Recognition of HesB by a nanobody

The target was HesB, an Fe-S cluster assembly protein from Actinomadura, or possibly one domain of it.

Target sequence: MLTLTDDAVTAISAMIAKPELPPRSGLRIAPREDDPESFFLILTSDPAPDDHVIDENGARIFLEPRAAKALADKSLHVRADGGGAIAFTLT

The binder was a 125-residue nanobody, numbered here sequentially rather than by an antibody scheme.

Starting sequence: QVQLVESGGGVVQPGRSLRLSCAASGSFSHAIAMGWYRQAPGKQRELVASIRNVVGKTNYADSVKGRFTISRDNSKNTMYLQMNSLKPEDTAVYYCYADFLELHRDGVTLQIYYWGQGTQVTVSS

Folding the sequences together gives this model.
């Protein structure tokens, strides 16, 4: 199962806690059809019916089934990137 | 990669309507935002209309509010711009765009914009 670092939990919980978002919003990870090594990340209001759900201290991740399988041995990290924006990485 | 193809442009008289379509090879449901820009001769591209996931919030340029409506049909993977009450000043090349956040398995997240090739809209008598 994909794991989250403490800084990833903090960042994701802050992203989805915004008042304009629906209360069960989460960060969805789904594979790009033409490149199985690449994934889209998008805030969504609900998981899709078959999504694998991770909920750690208010950080909700919705994994499309193929993404859940492909990322099962990975850890999701956060790092500051050169524009002051938050970036995610997998290790 | 995502390819975007616009259609529905043309030459119309003032006061008439056109509906632009943008078909995507990828899913618009994965986009952070999507929408339409336009570029008139000698001017910079300007935002016309956008829709932002997750709540579907729309934004419009002041010059088109009340006349243009952006929408999407996820079942057809297509985005639309309904343009009513067209004016000569709406003459431009219209571009659809989609904005994605992508993560490579061995990389870091990147924000990537995809643009269509544009469709000409000309409003003249």
């Amino acid at each position: 199962m994909l794991t989250l670092t403490d800084d990833a939990v903090t960042a994701i919980s802050a992203m989805i806690a915004k008042p304009e978002l629906p209360p069960r919003s989460g960060l969805r990870i789904a594979p790009r059809e033409d490149d199985p090594e690449s994934f889209f990340l998008i805030l969504t209001s609900d998981p899709a019916p078959d999504d694998h759900v991770i909920d750690e201290n208010g950080a909700r991740i919705f994994l499309e089934p193929r993404a859940a399988k492909a990322l099962a041995d990975k850890s999701l990290h956060v790092r500051a990137d050169g524009g002051g924006a938050i970036a995610f990485t997998l290790t | 990669q995502v390819q975007l193809v616009e259609s529905g442009g043309g030459v119309v008289q003032p006061g008439r309507s056109l509906r632009l379509s943008c078909a995507a090879s990828g899913s618009f449901s994965h986009a952070i935002a999507m929408g339409w820009y336009r570029q008139a001769p000698g001017k910079q591209r300007e935002l016309v209309a956008s829709i932002r996931n997750v709540v579907g919030k729309t934004n419009y340029a002041d010059s088109v509010k009340g006349r243009f409506t952006i929408s999407r049909d996820n079942s057809k993977n297509t985005m639309y711009l309904q343009m009513n009450s067209l004016k000569p000043e709406d003459t431009a090349v219209y571009y659809c765009y989609a904005d994605f956040l992508e993560l490579h398995r061995d990389g870091v997240t990147l924000q990537i914009y995809y643009w269509g090739q544009g469709t000409q809209v000309t409003v003249s008598s």

The site centred on the target strand running from Ser38 to Thr44. The nanobody's CDR3 formed backbone hydrogen bonds with this strand and with target Phe88, and reached the charged target residues Glu37, Asp73 and Lys74. CDR1 and CDR2 lay around target Ile42. All structures and binding effects described here were computed, not measured. Each mutant was made from the incumbent, the best design up to that point, and compared with it.

1. With asparagine in place of Ile32 (CDR1) and leucine in place of Glu102 (CDR3), the mutant was predicted to perform on par with the incumbent. Asn32 traded packing on target Ile42 for hydrogen bonds to the backbone of target Leu41 and Leu43. Leu102 still rested on target Phe40 but gave up the salt bridge to target Arg32. Gains and losses may have cancelled, and the incumbent stayed.

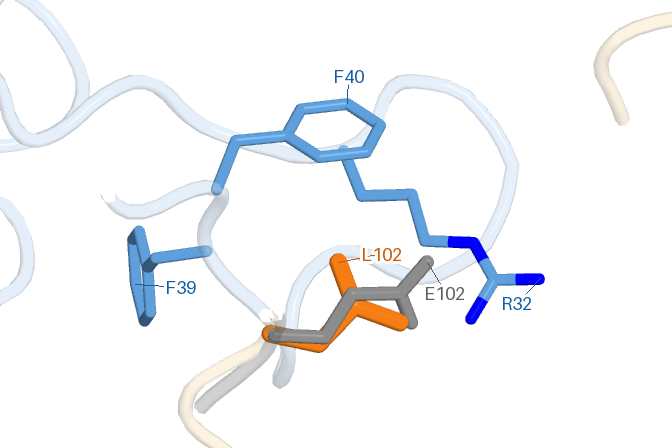
Leucine in place of Glu102 near target Arg32 and Phe40, with the old side chain gray, the new one orange and target residues blue. Here and below, any dashes link polar atoms that lie close in one sampled model; the text counts only contacts that most of the models share.

2. Glutamine in place of His104 and lysine in place of Arg105, both in CDR3, appeared to impair binding in the model. Gln104 exchanged packing on target Glu37 for a hydrogen bond to target Ser38. Lys105 kept the backbone bond to Glu37 but lost the salt bridge to target Asp73, suggesting that positive charge alone could not replace arginine's longer reach.

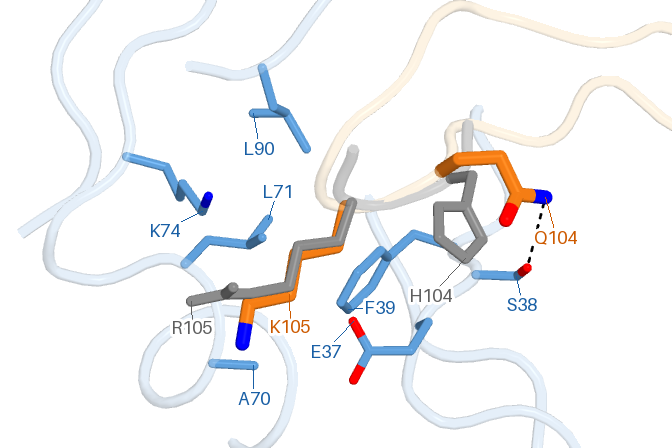
Glutamine in place of His104 and lysine in place of Arg105, near target Glu37, Ser38 and Lys74.

3. Calculations indicated that arginine in place of Leu103, asparagine in place of His104 and isoleucine in place of Gly107 strongly disfavored complex formation. This CDR3 mutant could not be placed reliably on the target. Leu103 had nestled against target Leu41 and Leu90, a nonpolar setting probably ill suited to a charge, though the other changes may have contributed.

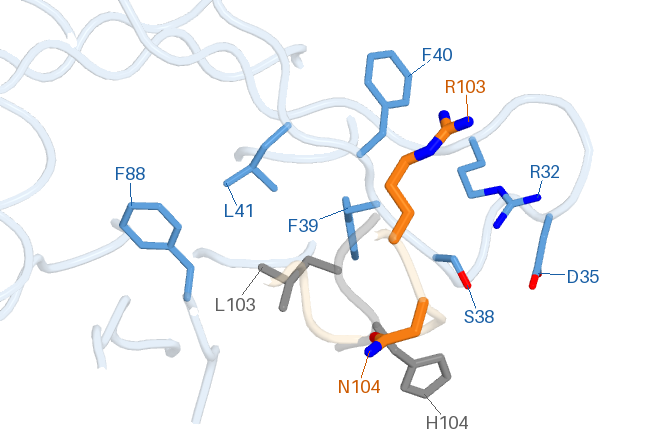
Arginine in place of Leu103 and asparagine in place of His104, near target Phe39, Leu41 and Phe88.

4. A mutant with threonine in place of Ser29 (CDR1) and glutamate in place of Arg105 was predicted to perform far worse than the incumbent. Its position on the target was uncertain. Ser29 had only grazed target Ile42, so the likelier cause was the charge reversal, which would set an acid beside target Glu37 and Asp73.

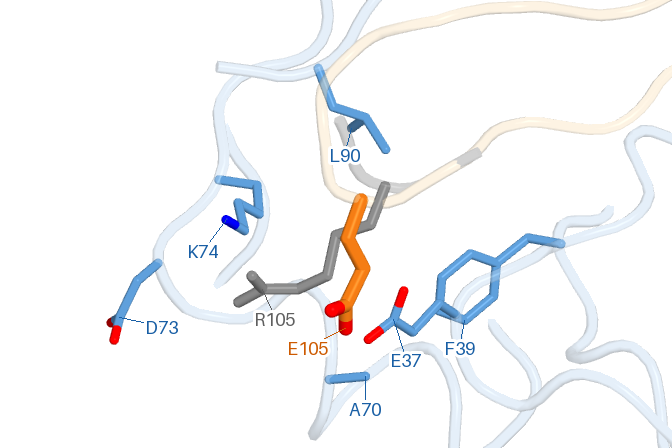
Glutamate in place of Arg105, near target Glu37, Asp73 and Lys74.

5. Tyrosine in place of Leu101 (CDR3) and leucine in place of Arg105 were modeled next, and appeared to impair binding. No dependable arrangement emerged. Leu101 had both packed on target Leu41 and paired with its backbone, where a ring might fit poorly, while leucine at 105 could not form a salt bridge.

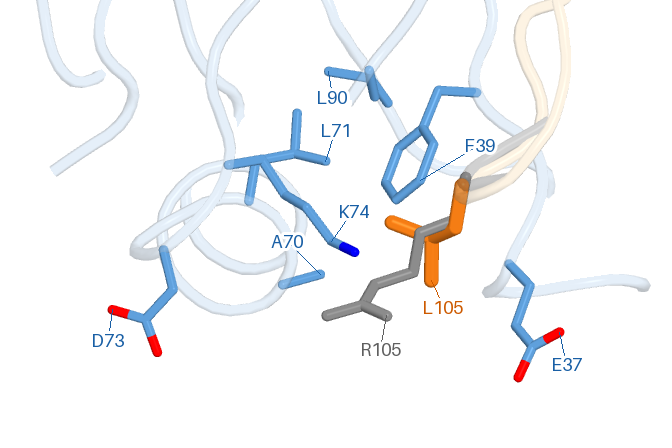
Leucine in place of Arg105, near target Glu37, Asp73 and Lys74.

6. Tyrosine in place of Ala31 (CDR1), with phenylalanine in place of Arg105, was calculated to disfavor complex formation strongly. The binding geometry again remained unresolved. Ala31 had merely brushed target Ile42. Added bulk there may have mattered, as may the loss of arginine's pairing with target Asp73.

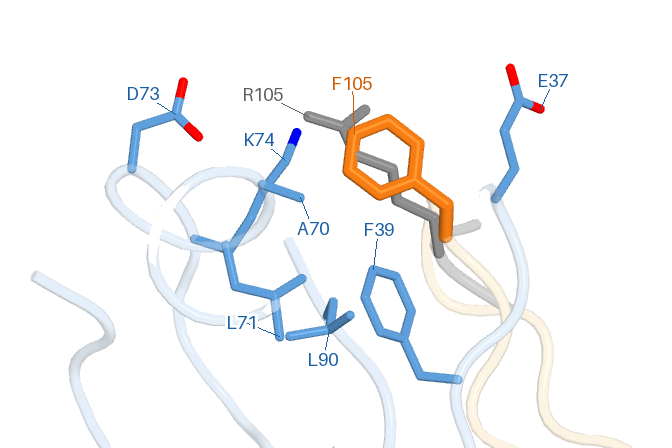
Phenylalanine in place of Arg105, near target Glu37, Asp73 and Lys74.

7. The mutant carrying histidine in place of Val54 (CDR2) and isoleucine in place of Thr109 (CDR3) was expected to perform far worse than the incumbent. It yielded no trustworthy complex. Val54 had packed along target Leu43, Thr44 and Ser45, where a ring may have been awkward. Isoleucine also lacked the hydroxyl with which Thr109 had bonded to the backbone of target Phe88.

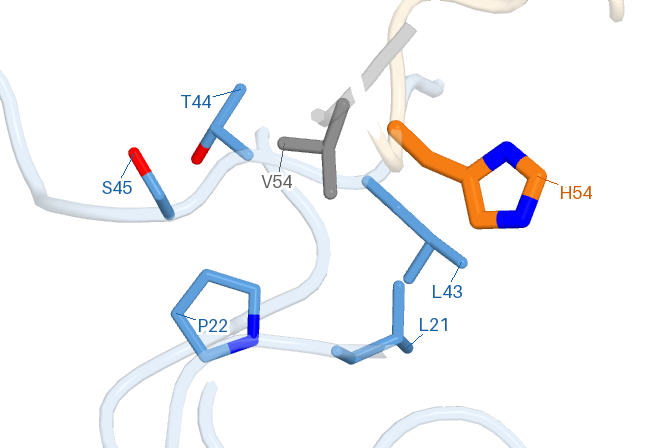
Histidine in place of Val54, laid onto the earlier design's pose near target Leu43, Thr44 and Ser45.

8. Asparagine in place of Ile32, glycine in place of Val55 (CDR2) and valine in place of Phe100 (CDR3) appeared to enhance binding in the model. Asn32 again hydrogen-bonded to the backbone of target Leu41 and Leu43, and the smaller Val100 still covered target Phe40. Gly55 relinquished target Pro22, which binder Val54 took up, while binder Asp106 lost its salt bridge to target Lys74. No single change could be credited, and all three were carried forward.

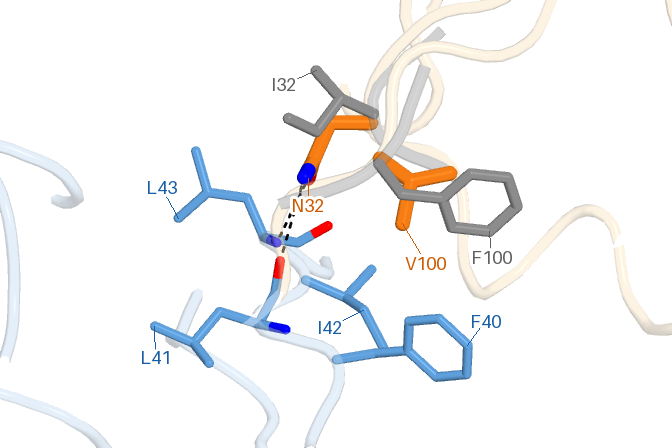
Asparagine in place of Ile32 and valine in place of Phe100, near target Phe40, Leu41, Ile42 and Leu43.

9. Calculations indicated that leucine in place of Glu102 and serine in place of Thr109 favored complex formation. Leu102 gave up the salt bridge to target Arg32 but offered a nonpolar partner to the ring of target Phe40. Ser109 preserved threonine's hydrogen bonds to target Phe88, and binder Leu101 now reached that residue too, perhaps helped by the missing methyl group. Binder Gln1 and Val108 lost contact with target Asp34 and Arg79, respectively. This mutant became the incumbent.

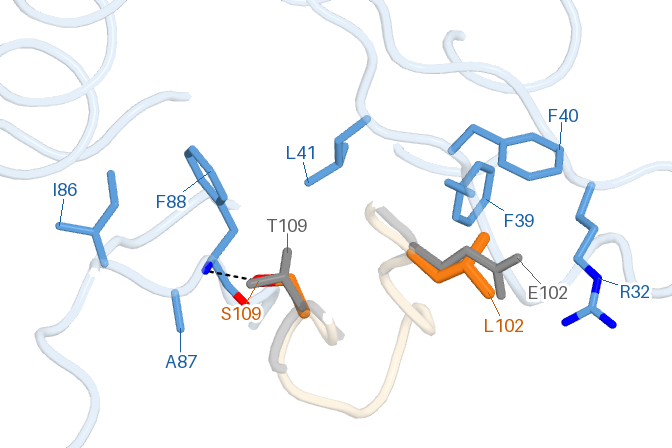
Leucine in place of Glu102 and serine in place of Thr109, near target Arg32, Phe40 and Phe88.

10. With aspartate in place of Leu103 and histidine in place of Asp106 (CDR3), the mutant was predicted to perform far worse than the incumbent. Its placement was unreliable. Leu103 had packed among target Leu41, Phe88 and Leu90, where burying a carboxylate would probably be costly. Histidine also removed the acid that, in this incumbent, paired with target Lys74.

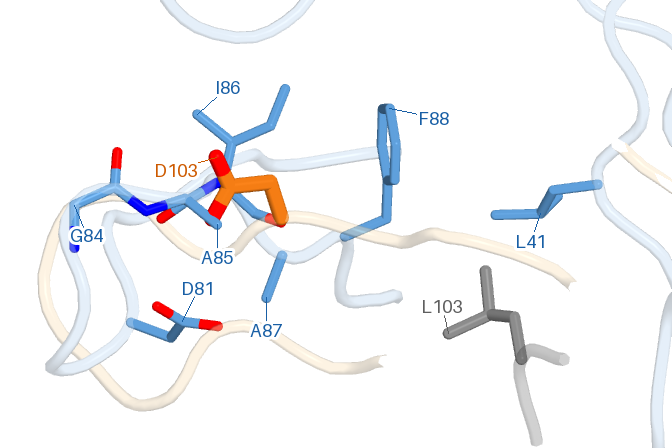
Aspartate in place of Leu103, laid onto the earlier design's pose near target Leu41 and Phe88.

11. Glutamate in place of Leu103, phenylalanine in place of Arg105 and alanine in place of Ser109 appeared to impair modeled binding severely. No convincing complex was found. Each change was a plausible cause: a charge facing the hydrophobic patch, no partner for target Asp73, and no hydroxyl for the backbone of target Phe88.

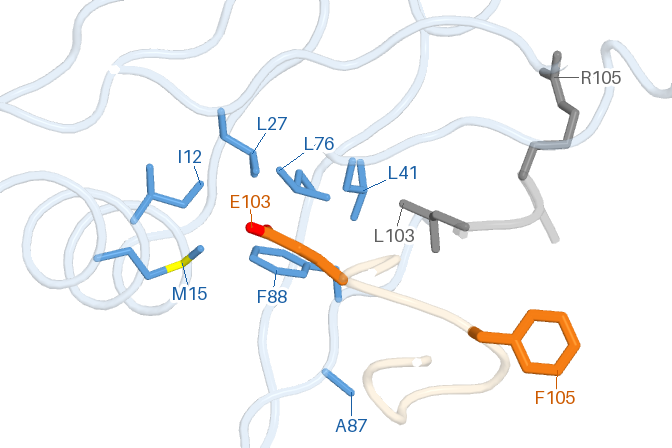
Glutamate in place of Leu103 and phenylalanine in place of Arg105, laid onto the earlier design's pose with target Leu41, Leu76 and Phe88.

12. Methionine in place of His30 (CDR1), with tryptophan in place of Val54 and arginine in place of Lys57 (CDR2), was calculated to disfavor complex formation strongly. Met30 kept target Phe40 but lost Ile42. Trp54, despite its size, lost target Pro22, Thr44 and Ser45, retaining Leu21 and Leu43, which suggested a poor fit. Arg57 made no lasting contact, where lysine had skimmed target Glu20.

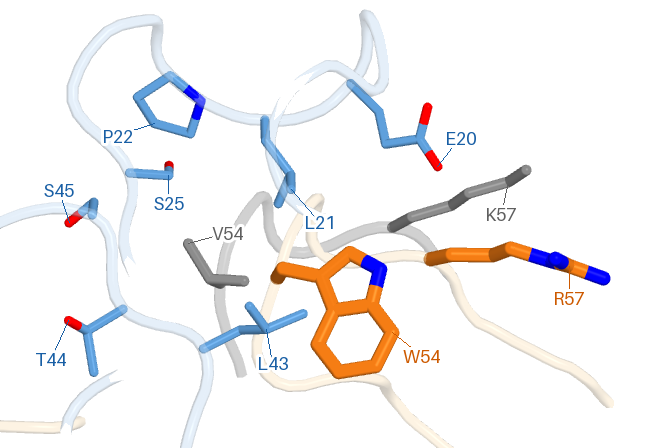
Tryptophan in place of Val54 and arginine in place of Lys57, near target Glu20, Leu21 and Leu43.

13. A mutant with tyrosine in place of Val54 and methionine in place of Leu103 was predicted to perform worse than the incumbent. Tyr54 lost target Ser45. Met103 kept leucine's contacts and extended to target Leu76, but binder Arg105 no longer formed its salt bridge with target Asp73. The longer side chain may have shifted the loop.

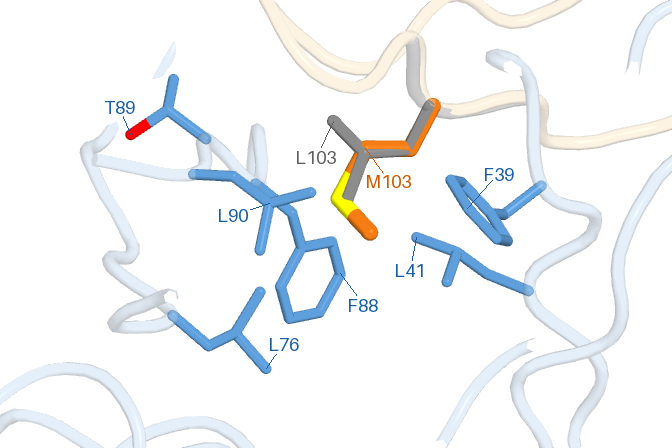
Methionine in place of Leu103, near target Leu41, Leu76, Phe88 and Leu90.

14. Arginine in place of Asn32, proline in place of Arg52 (CDR2) and phenylalanine in place of Leu103 appeared to impair binding greatly in the model. Binder Arg32 lacked asparagine's hydrogen bonds to the target backbone, and Pro52 abolished a salt bridge that arginine made with target Glu20 in the incumbent. Phe103 added packing on target Ile29 and Phe39, which evidently did not compensate.

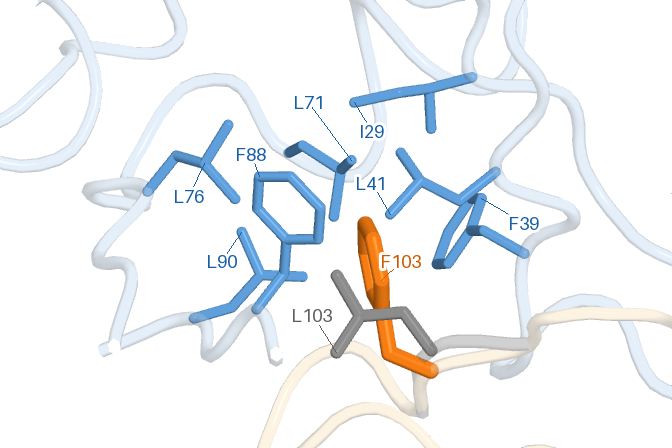
Phenylalanine in place of Leu103, near target Ile29, Phe39, Leu41 and Phe88.

15. Calculations indicated that glycine in place of Asn32, phenylalanine in place of Leu101 and isoleucine in place of Leu103 disfavored complex formation. Gly32 lost touch with the target. Phe101 kept its backbone bond but no longer packed on target Leu41 or Phe88. These losses may have outweighed the added packing of Ile103 on target Phe39 and Thr89, and new backbone bonds from binder Arg105 and Gly107.

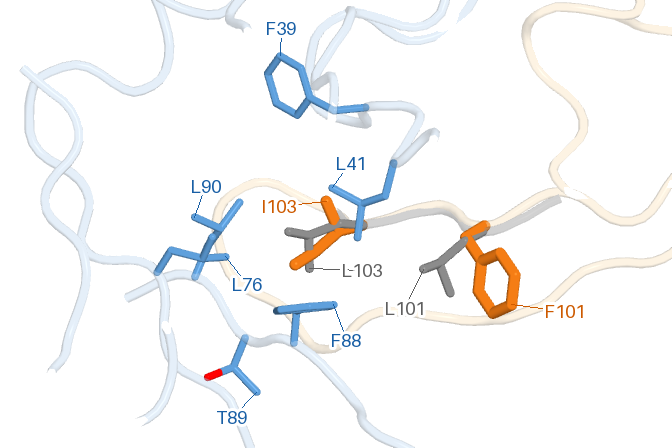
Phenylalanine in place of Leu101 and isoleucine in place of Leu103, near target Phe39, Leu41 and Phe88.

16. With isoleucine in place of Met34 (CDR1) and histidine in place of Asn53 (CDR2), the mutant was predicted to perform better than the incumbent. Asn53 had only grazed target Ile42 and Leu43, whereas His53 packed on target Ile42 and Thr44 and hydrogen-bonded to the latter. Neither residue at binder position 34 made steady target contact, so histidine was the likelier contributor, though it was not tested alone. Both changes were kept.

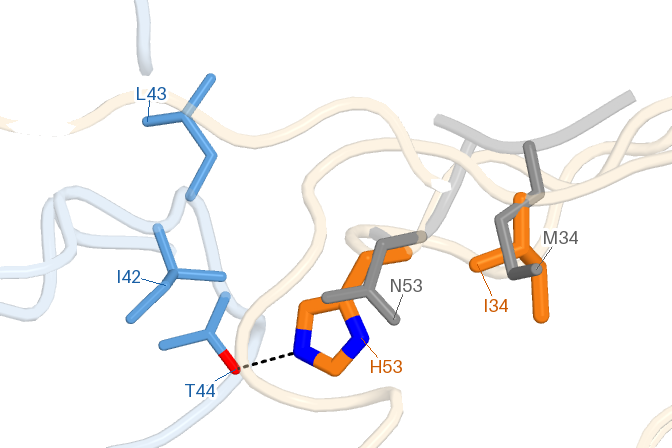
Histidine in place of Asn53 and isoleucine in place of Met34, with target Ile42, Leu43 and Thr44.

Mutant 16 was the best design overall, combining its own changes with those of mutants 8 and 9. It was predicted to bind far better than the starting nanobody, and its interface was modeled with confidence.

Final sequence: QVQLVESGGGVVQPGRSLRLSCAASGSFSHANAIGWYRQAPGKQRELVASIRHVGGKTNYADSVKGRFTISRDNSKNTMYLQMNSLKPEDTAVYYCYADVLLLHRDGVSLQIYYWGQGTQVTVSS

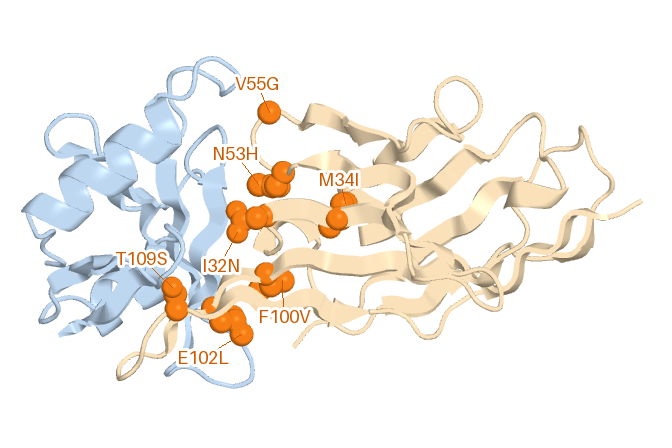
The final complex, with the target pale blue, the binder pale orange and side chains that differ from the start as orange spheres.

The predictions favored a CDR3 paired with the target backbone through binder positions 101, 103, 105 and 109. Its preferred side chains were leucines at 101 and 103 for the hydrophobic patch around target Leu41 and Phe88, arginine at 105 for target Glu37 and Asp73, and a small hydroxyl-bearing residue at 109. Valine at 100 and leucine at 102 suited target Phe40. Farther along the target strand, the favored designs had asparagine at binder position 32 for the exposed backbone, histidine at 53 for target Ile42 and Thr44, and a compact valine at 54.

The calculations argued against charge at binder position 103, rings at 54 or 101, and replacing Arg105 or the hydroxyl at 109. Even hydrophobic substitutes for Leu103 that touched more of the target appeared only in poorer mutants. Because every mutant combined changes, these preferences remained inferences rather than isolated effects.